Stepwise substitutions in an antibody Fv against a Thoeris anti-defense 2-like protein

The target was a Thoeris anti-defense 2-like domain-containing protein from Bacilli, possibly a single domain of it. All structures and binding changes described here were computed, and none was measured in the lab.

Target sequence: MNIREAIDIALPKGKAITRKEWQKEERMLWIIPTNTSACMILLSNREPVERKLLLGWQPTAEDLQADDWVTY

Starting Fv: VH: QVQLVQSGAEVKETGESLNISCKVSGNSSTDYYISWVRQMPGNGLEWMGRIYLGNFKINYRPSFQGHVTISADKSTSTAYLQWRSLKASDTAMYYCARSDGSEDPRYINTYDLDIWGQGTMVTVSS VL: EIVMTQSPLTLPVTPGAPASISCRSSQSVLNPVGLHLLDWYLQKPGQSPQLLIYLGFMRLSGVPDRFSGSGSGTDFTLKISRVEAEDVGVYYCMQSVTGNDFGQGTRLEIK

Backbone model:
Amino acid sequence: MNIREAIDIALPKGKAITRKEWQKEERMLWIIPTNTSACMILLSNREPVERKLLLGWQPTAEDLQADDWVTY
Amino acid sequence: QVQLVQSGAEVKETGESLNISCKVSGNSSTDYYISWVRQMPGNGLEWMGRIYLGNFKINYRPSFQGHVTISADKSTSTAYLQWRSLKASDTAMYYCARSDGSEDPRYINTYDLDIWGQGTMVTVSS
Amino acid sequence: EIVMTQSPLTLPVTPGAPASISCRSSQSVLNPVGLHLLDWYLQKPGQSPQLLIYLGFMRLSGVPDRFSGSGSGTDFTLKISRVEAEDVGVYYCMQSVTGNDFGQGTRLEIK
């Protein structure tokens, strides 16, 4: 699905979205959409373990155009 | 790889002092917390407090404040849990755990306990 | 301080069957930025606790996908789709929005 469709599902539930591409390469990245001042939160898996949640995820144009978004 | 190694089991009497340790190895920075968790015999887990290794700021569960002292030594990457005067009710397993967190305002602190020590059994007889 | 109440306290399960553990908090575990600060831990017999699920639903790396977390606000559930012998132990929920508070634990047993 595209990013808008994924956000429409995940945002009301307070859950995450990710790209299938990210999961294949062990990049282990998720995005938690919010309507708060945190905006879009970047979640990396606990590998490497010291920084898991980052405020202010900045999508690339490719990320916005991608069709491989899924909810988590 | 990060590991937390705790000091060995202790058998003590009421009124004695005690200092148990938790050594952190393999962590690339001091930008993390160490929490202490008590498990009394046959009971569940109870968070006691945590210390930030970057500046040694401590947060206690209020019921433990004044009863134990949490401290750390940055040069040895070791956290400590101390009693001045043990009570029989202090008999328990004590775990240390790395608590996720940072003082960098770009990060959100969740305080998940992602890596645990092996535990230190403390037995206090009256 | 938030009271975390788990049910059931003891859960006997036939091997291969599903399991479901409930955790209810006395206050919301939602933080100001919209995250549920709710963890699930497993303590296997004779071992230290280990983190399984964080943010109510996120599996820690290396945790099998038969484990899933769900819920919001004050009501959370841990599910195991097919229980295996290695899943035996005591499961704890924990909130971290204000201090840290564990549930009383749920002992999973093979019957």

Residues are numbered sequentially along each chain, without an antibody numbering scheme. Binder residues are marked VH or VL, and all others belong to the target.

In the starting design, CDR-H3 lay along the target's Leu53–Leu55 strand. VH Arg106 and VH Ile108 made main-chain hydrogen bonds with Leu55 and Leu53, respectively, and VH Ile108 also nestled against Ile41, Leu53 and Leu55. VH Asp100 formed a salt bridge with Lys52. In the light chain, VL Leu35 covered Ile32 and Ile41, while VL Phe57, VL Met58 and VL Arg59 gathered around Tyr72. Each design was built on the incumbent, the best design so far, and compared with it.

1. For the VH Ser102Arg variant, the interface with the target was predicted to be far weaker. The CDR-H3 serine had made no lasting contact, yet with arginine the Fv could not be placed reliably. The position lay near Glu50 and Arg51, so a long cationic side chain may have crowded that loop or repelled Arg51. The starting design remained the incumbent.

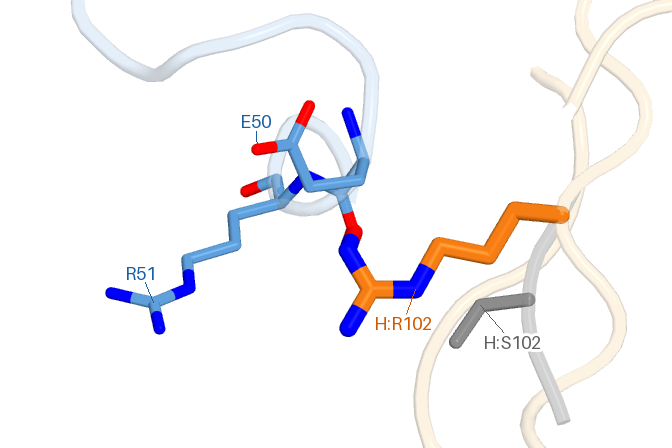
VH Ser102Arg near Glu50 and Arg51, with the old side chain in gray, the new one in orange and target residues in blue. Each close-up shows one of several predicted models, with close polar atoms joined by dashes; some don't hold up in repeat predictions, and the text doesn't count them.

2. VH Arg98Trp likely disfavored complex formation. The arginine, at the base of CDR-H3, had only brushed Val49 and Glu50, and the variant had no dependable binding mode. Tryptophan may have been too bulky there, or a positive charge near Glu50 may have been missed. It was dropped.

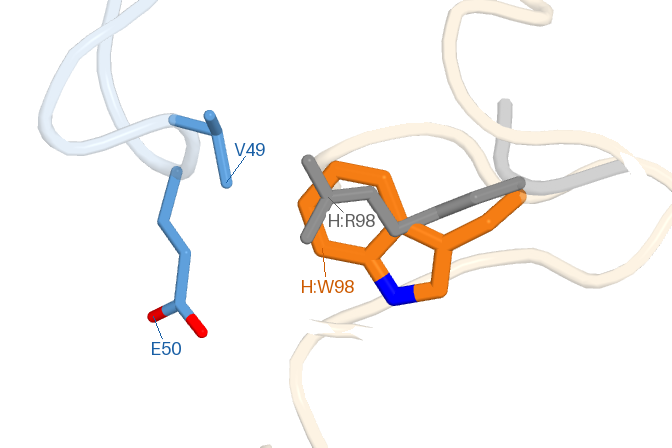
VH Arg98Trp beside Val49 and Glu50, with the variant laid onto the earlier design's pose.

3. Next to the incumbent, the VH Asn27Asp + VH Arg98Lys variant was predicted to bind far worse. VH Asn27, in CDR-H1, had no stable target contact, and the variant's placement was uncertain. Lysine kept the charge at VH 98, so charge alone may not suffice there, although the new aspartate could also have been responsible. Neither was kept.

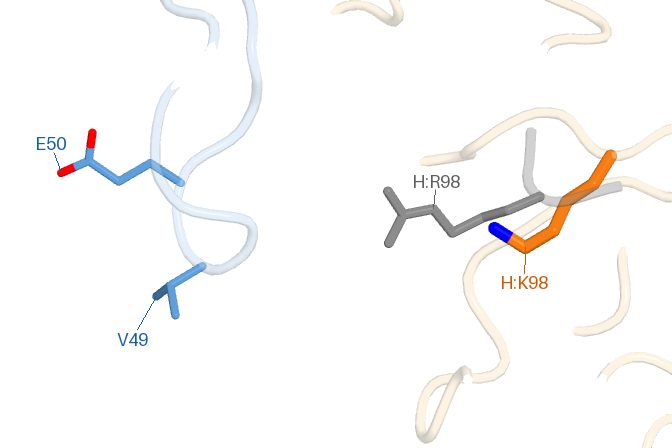
VH Arg98Lys beside Val49 and Glu50.

4. For the VH Arg98Phe + VH Asp114Glu variant, the modelled interface was much poorer. VH Asp114 had not engaged the target consistently, and again no clear binding mode emerged. The two effects could not be separated, but every replacement of VH Arg98 had accompanied a loss, suggesting that its guanidinium group mattered more than its light contacts implied. Both were discarded.

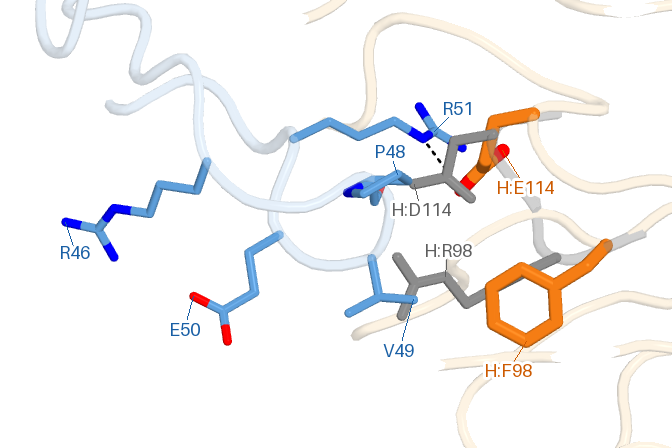
VH Arg98Phe and VH Asp114Glu near the target stretch from Arg46 to Arg51.

5. VL Tyr54Leu likely left complex formation essentially unaffected. This framework tyrosine had rested against Leu43, whereas the leucine leaned on Arg51. One packing contact apparently made up for the other, so the ring seemed dispensable in this setting. The incumbent stood.

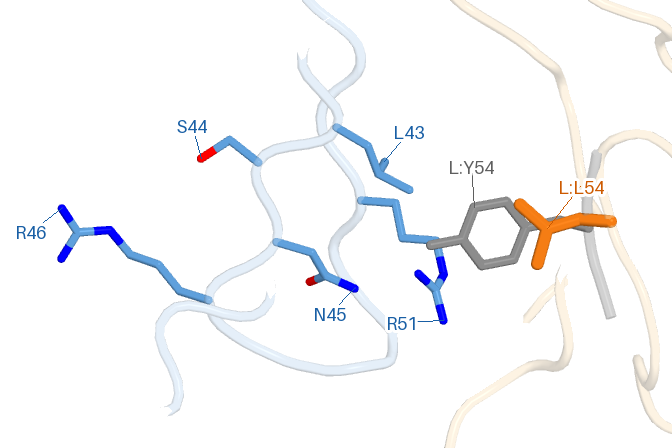
VL Tyr54Leu with Leu43, Asn45 and Arg51 among the surrounding target residues.

6. Compared with the incumbent, the VH Tyr107Asp + VH Asp114Asn variant was expected to bind about equally well. VH Asp107 still lay against Leu54, as the tyrosine had, and VH Asn114 grazed Pro48 and Arg51. Aspartate is a poor partner for leucine, so the tie suggested that this contact asked little of the side chain, unless the substitutions offset each other. Neither was adopted.

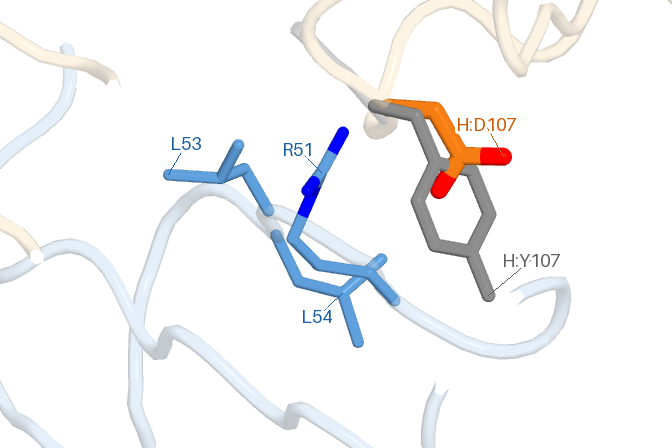
VH Tyr107Asp near Arg51, Leu53 and Leu54.

7. For the VL Val33Ile variant, the computed interface was about as favorable as before. Both CDR-L1 residues hydrogen-bonded to Thr36 through their main chain and sat against Ala38. The extra carbon found no new partner, which probably explains the tie. Valine stayed.

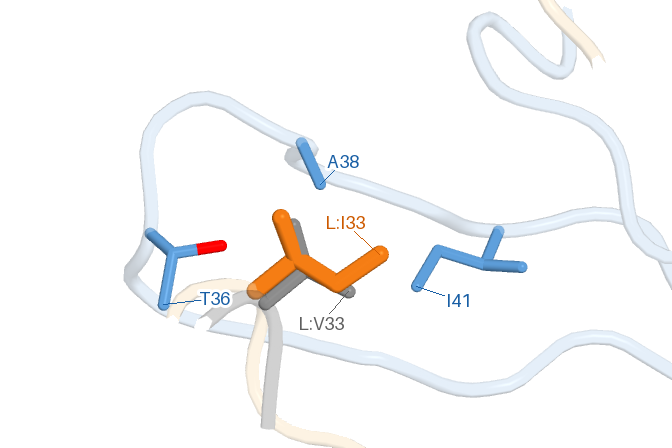
VL Val33Ile beside Thr36, Ala38 and Ile41.

8. VH Arg106Ser + VH Tyr107His likely disfavored complex formation strongly. The original pair had supplied main-chain bonding to Leu55 and packing against Leu54, and the variant could not be positioned with any certainty. Serine and histidine can make the same backbone bonds, so the contacts offered no direct explanation, though the loop may have held its shape less well. The pair was rejected.

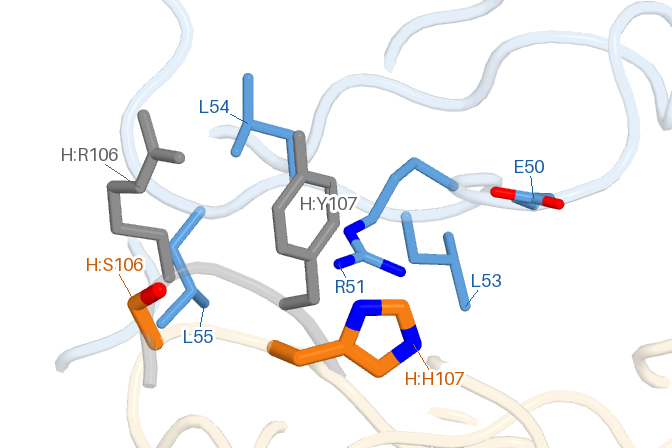
VH Arg106Ser and VH Tyr107His near Leu53, Leu54 and Leu55, with the variant laid onto the earlier design's pose.

9. Against the incumbent, the VL Leu55Ser + VL Ser61Val variant was predicted to bind far more weakly. In CDR-L2, VL Leu55 had contacted Leu53, while VL Ser61 had skimmed Asn45 and Glu47. The variant had no well-defined placement. Removing a nonpolar side chain from a nonpolar patch and adding one beside polar residues could each have been costly. Neither was carried forward.

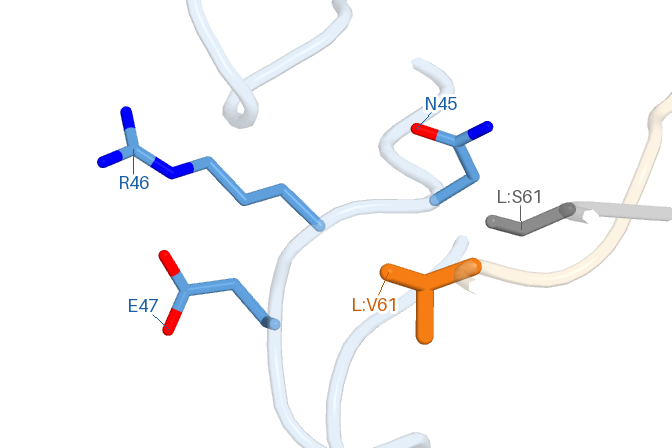
VL Ser61Val near Asn45, Arg46 and Glu47.

10. For the VH Arg106Tyr + VH Tyr107Leu variant, the predicted interface was neither better nor worse. VH Tyr106 preserved the main-chain bond with Leu55, and VH Leu107 touched Lys52 as well as Leu54. Arginine was thus not required at VH 106, as fits a backbone contact, although design 8 showed that not every pair was tolerated here. The incumbent was unchanged.

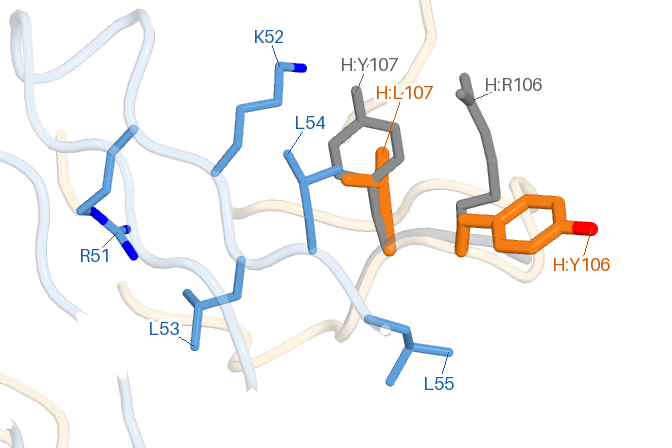
VH Arg106Tyr and VH Tyr107Leu along the target segment from Arg51 to Leu55.

11. VH Thr110Ile likely favored complex formation. Both side chains lay against Leu53, but isoleucine kept threonine's branched shape while replacing its hydroxyl with hydrocarbon, plausibly a better match for leucine. Elsewhere, VH Asp114 came to rest against Arg51, and VL Leu55 largely lost touch with Leu53. This design became the incumbent.

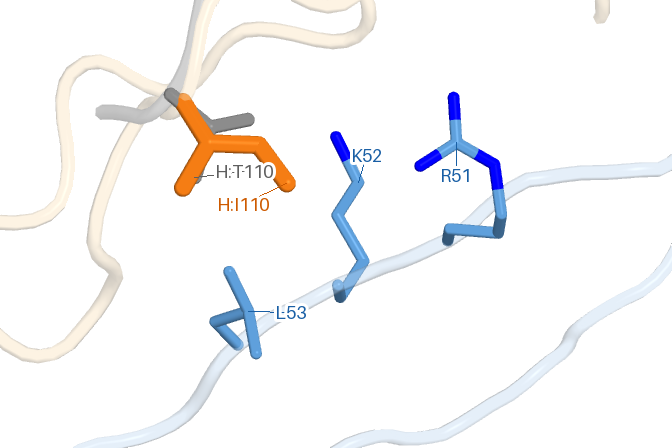
VH Thr110Ile beside Arg51, Lys52 and Leu53.

12. Next to the new incumbent, the VH Asp100Glu + VH Asp114Glu + VL Leu55Thr variant was modelled to bind far worse. VH Asp100 had been lying against Glu50 and hydrogen-bonding to the backbone of Arg51, and VH Asp114 had a salt bridge with Arg51. VL Leu55 had only grazed Ile32 and Leu53. The variant's binding mode was unresolved. Glutamate's extra length may have misplaced the carboxylates, though the threonine could have contributed. All three were dropped.

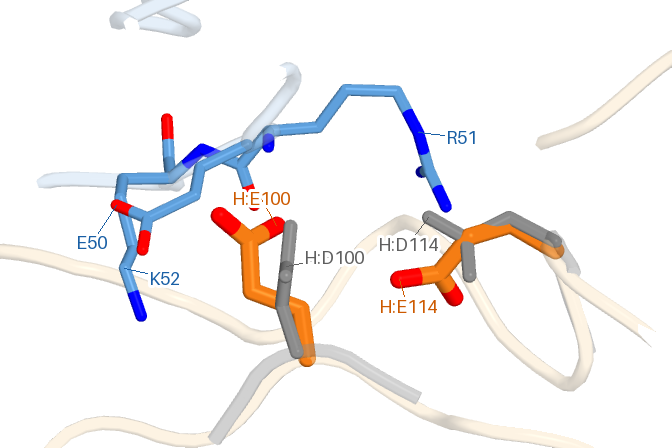
VH Asp100Glu and VH Asp114Glu near Glu50, Arg51 and Lys52, with the variant laid onto the earlier design's pose.

13. For the VH Asp100Pro + VH Tyr107Phe variant, the interface was predicted to be weaker. The Fv shifted on the target. VH Pro100 met Val49 without the aspartate's hydrogen bond, and VH Phe107 left Lys52 and Leu54 to skim Glu50. VH Ile110 and VH Tyr111 gained contacts around Val49, but the VH Arg98 bond to Val49, the VH Arg106 bond to Leu55 and the VH Ile108 contact with Ile41 disappeared. Proline, which restricts the backbone, was the more plausible cause. The incumbent held.

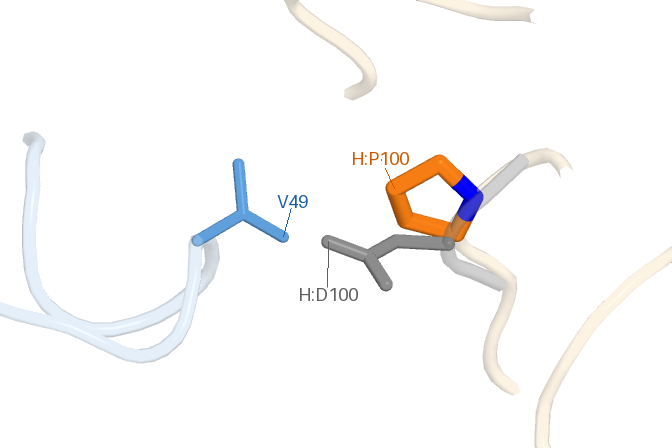
VH Asp100Pro beside Val49, with the old binder laid onto the new pose.

14. VH Tyr107Phe + VL Val33Tyr + VL Thr98Tyr likely promoted complex formation. VH Phe107 kept the tyrosine's contacts with Lys52 and Leu54. VL Tyr33 retained those with Thr36 and Ala38 and also reached the target's Leu55, which isoleucine had not done. VL Tyr98, in CDR-L3, had no regular target contact, like the threonine before it. VL Ser61 settled against Glu47, while VH Arg98 and VH Asp100 lost their bonds to the target backbone and VL Leu60 left Arg51. The longer reach of VL Tyr33 may have helped, but no substitution was tested alone. All three entered the incumbent.

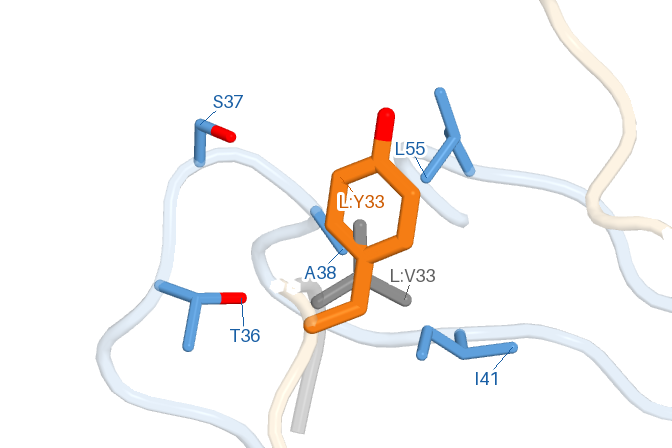
VL Val33Tyr with Thr36, Ala38, Ile41 and the target's Leu55.

15. Relative to that incumbent, the VL Pro32Ser + VL Val97Leu variant was predicted to bind better. Local contacts did not explain this: VL 32 just grazed Thr36 before and after, and VL 97 made no persistent contact. The changes appeared in the heavy chain, where VH Ser28 gained hydrogen bonds to Glu50 and VH Asp31 a salt bridge with Arg51. The VH Asp100–Lys52 and VH Asp112–Arg51 salt bridges were lost, as was the VH Phe107 contact with Lys52. An indirect adjustment of the loops was a possible cause. Both substitutions were carried forward.

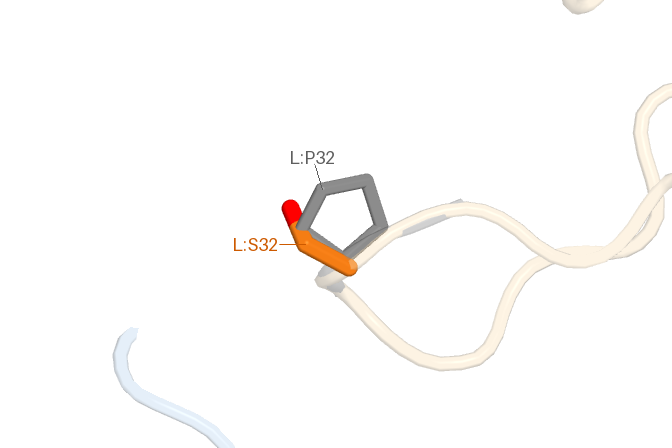
VL Pro32Ser, with no target residue close enough to be drawn.

16. For the VH Asp100Asn + VH Phe107Val + VL Tyr54Leu variant, the computed interface was far weaker. VH Asp100 had contacted Glu50 and hydrogen-bonded to the backbones of Arg51 and Lys52, whereas asparagine merely brushed Arg51. VH Val107 only skimmed Lys52 to Leu54, where phenylalanine had pressed against Arg51 and Leu54. VL Tyr54 had by now been bonding to Asn45 and touching Lys52, so its replacement by a leucine against Arg51 may have cost more than in design 5. The new CDR-H1 bonds vanished too, and although VH Val2 met Val49 and VH Asp112 rejoined Arg51, the design was rejected.

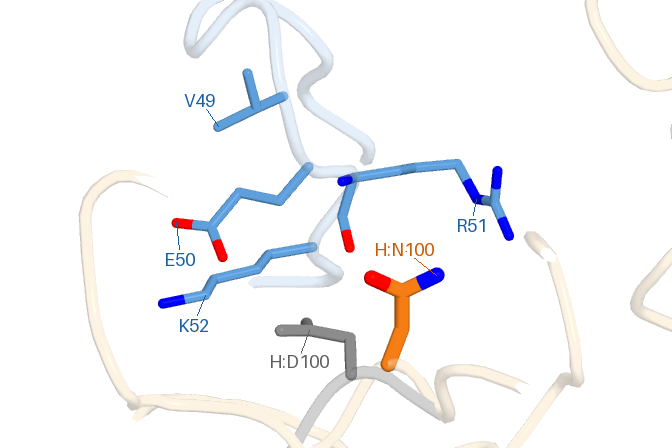
VH Asp100Asn beside Val49, Glu50, Arg51 and Lys52.

17. VH Asp31Trp likely hindered complex formation severely. The CDR-H1 aspartate had formed a salt bridge with Arg51, and with tryptophan no trustworthy placement was found. A bulky neutral ring could not supply that charge pairing and may also have crowded the site. Aspartate was retained.

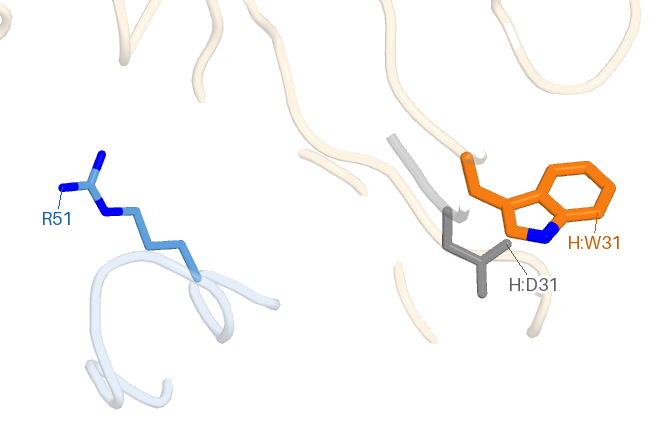
VH Asp31Trp beside Arg51.

The best design overall was design 15, carrying VH Tyr107Phe + VH Thr110Ile + VL Pro32Ser + VL Val33Tyr + VL Thr98Tyr + VL Val97Leu. It was predicted to bind far better than the start, and its modelled interface was moderately confident.

Final Fv: VH: QVQLVQSGAEVKETGESLNISCKVSGNSSTDYYISWVRQMPGNGLEWMGRIYLGNFKINYRPSFQGHVTISADKSTSTAYLQWRSLKASDTAMYYCARSDGSEDPRFINIYDLDIWGQGTMVTVSS VL: EIVMTQSPLTLPVTPGAPASISCRSSQSVLNSYGLHLLDWYLQKPGQSPQLLIYLGFMRLSGVPDRFSGSGSGTDFTLKISRVEAEDVGVYYCMQSLYGNDFGQGTRLEIK

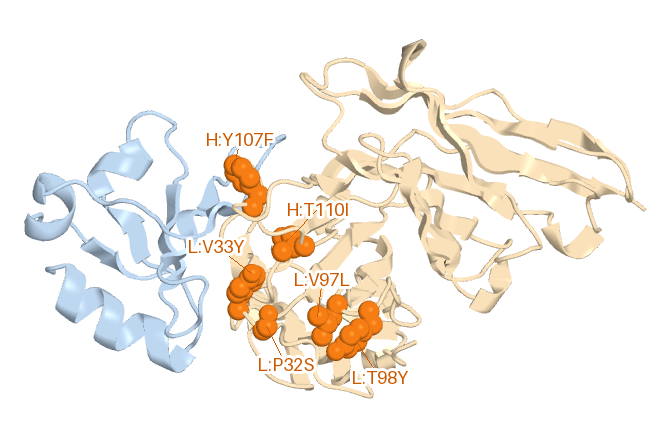
The final complex, with the target in pale blue, the binder in pale orange and side chains that differ from the start as orange spheres.

Overall, the predictions favored a CDR-H3 paired with the Leu53–Leu55 strand through the backbones of VH 106 and VH 108, with nonpolar side chains covering the neighboring surface. Isoleucine at VH 110 against Leu53 was the only gain traced to a single substitution. VH Ile108, VL Leu35 and VL Tyr33 covered Ile32, Ala38, Ile41 and Leu55, while VL Phe57, VL Met58 and VL Arg59 held the region around Trp30, Leu43 and Tyr72. Of these, only VL 33 was varied. VH 107 accepted several side chains and ended as phenylalanine.

At the Val49–Lys52 loop, the predictions favored short acidic and polar side chains: VH Asp31 for Arg51, VH Asp112 and VH Asp114 for Lys52, VH Asp100 for the loop's backbone, and VH Asn27, VH Ser28 and VH Ser102 for hydrogen bonds to Glu50 and Arg51. They also favored keeping VH Arg98, which bonded to the backbone of Val49. They argued against tryptophan at VH 31 or VH 98 and arginine at VH 102. Less certainly, since these came only in combinations, they disfavored replacing VH Asp100, lengthening VH Asp114, or putting a small polar residue at VL 55.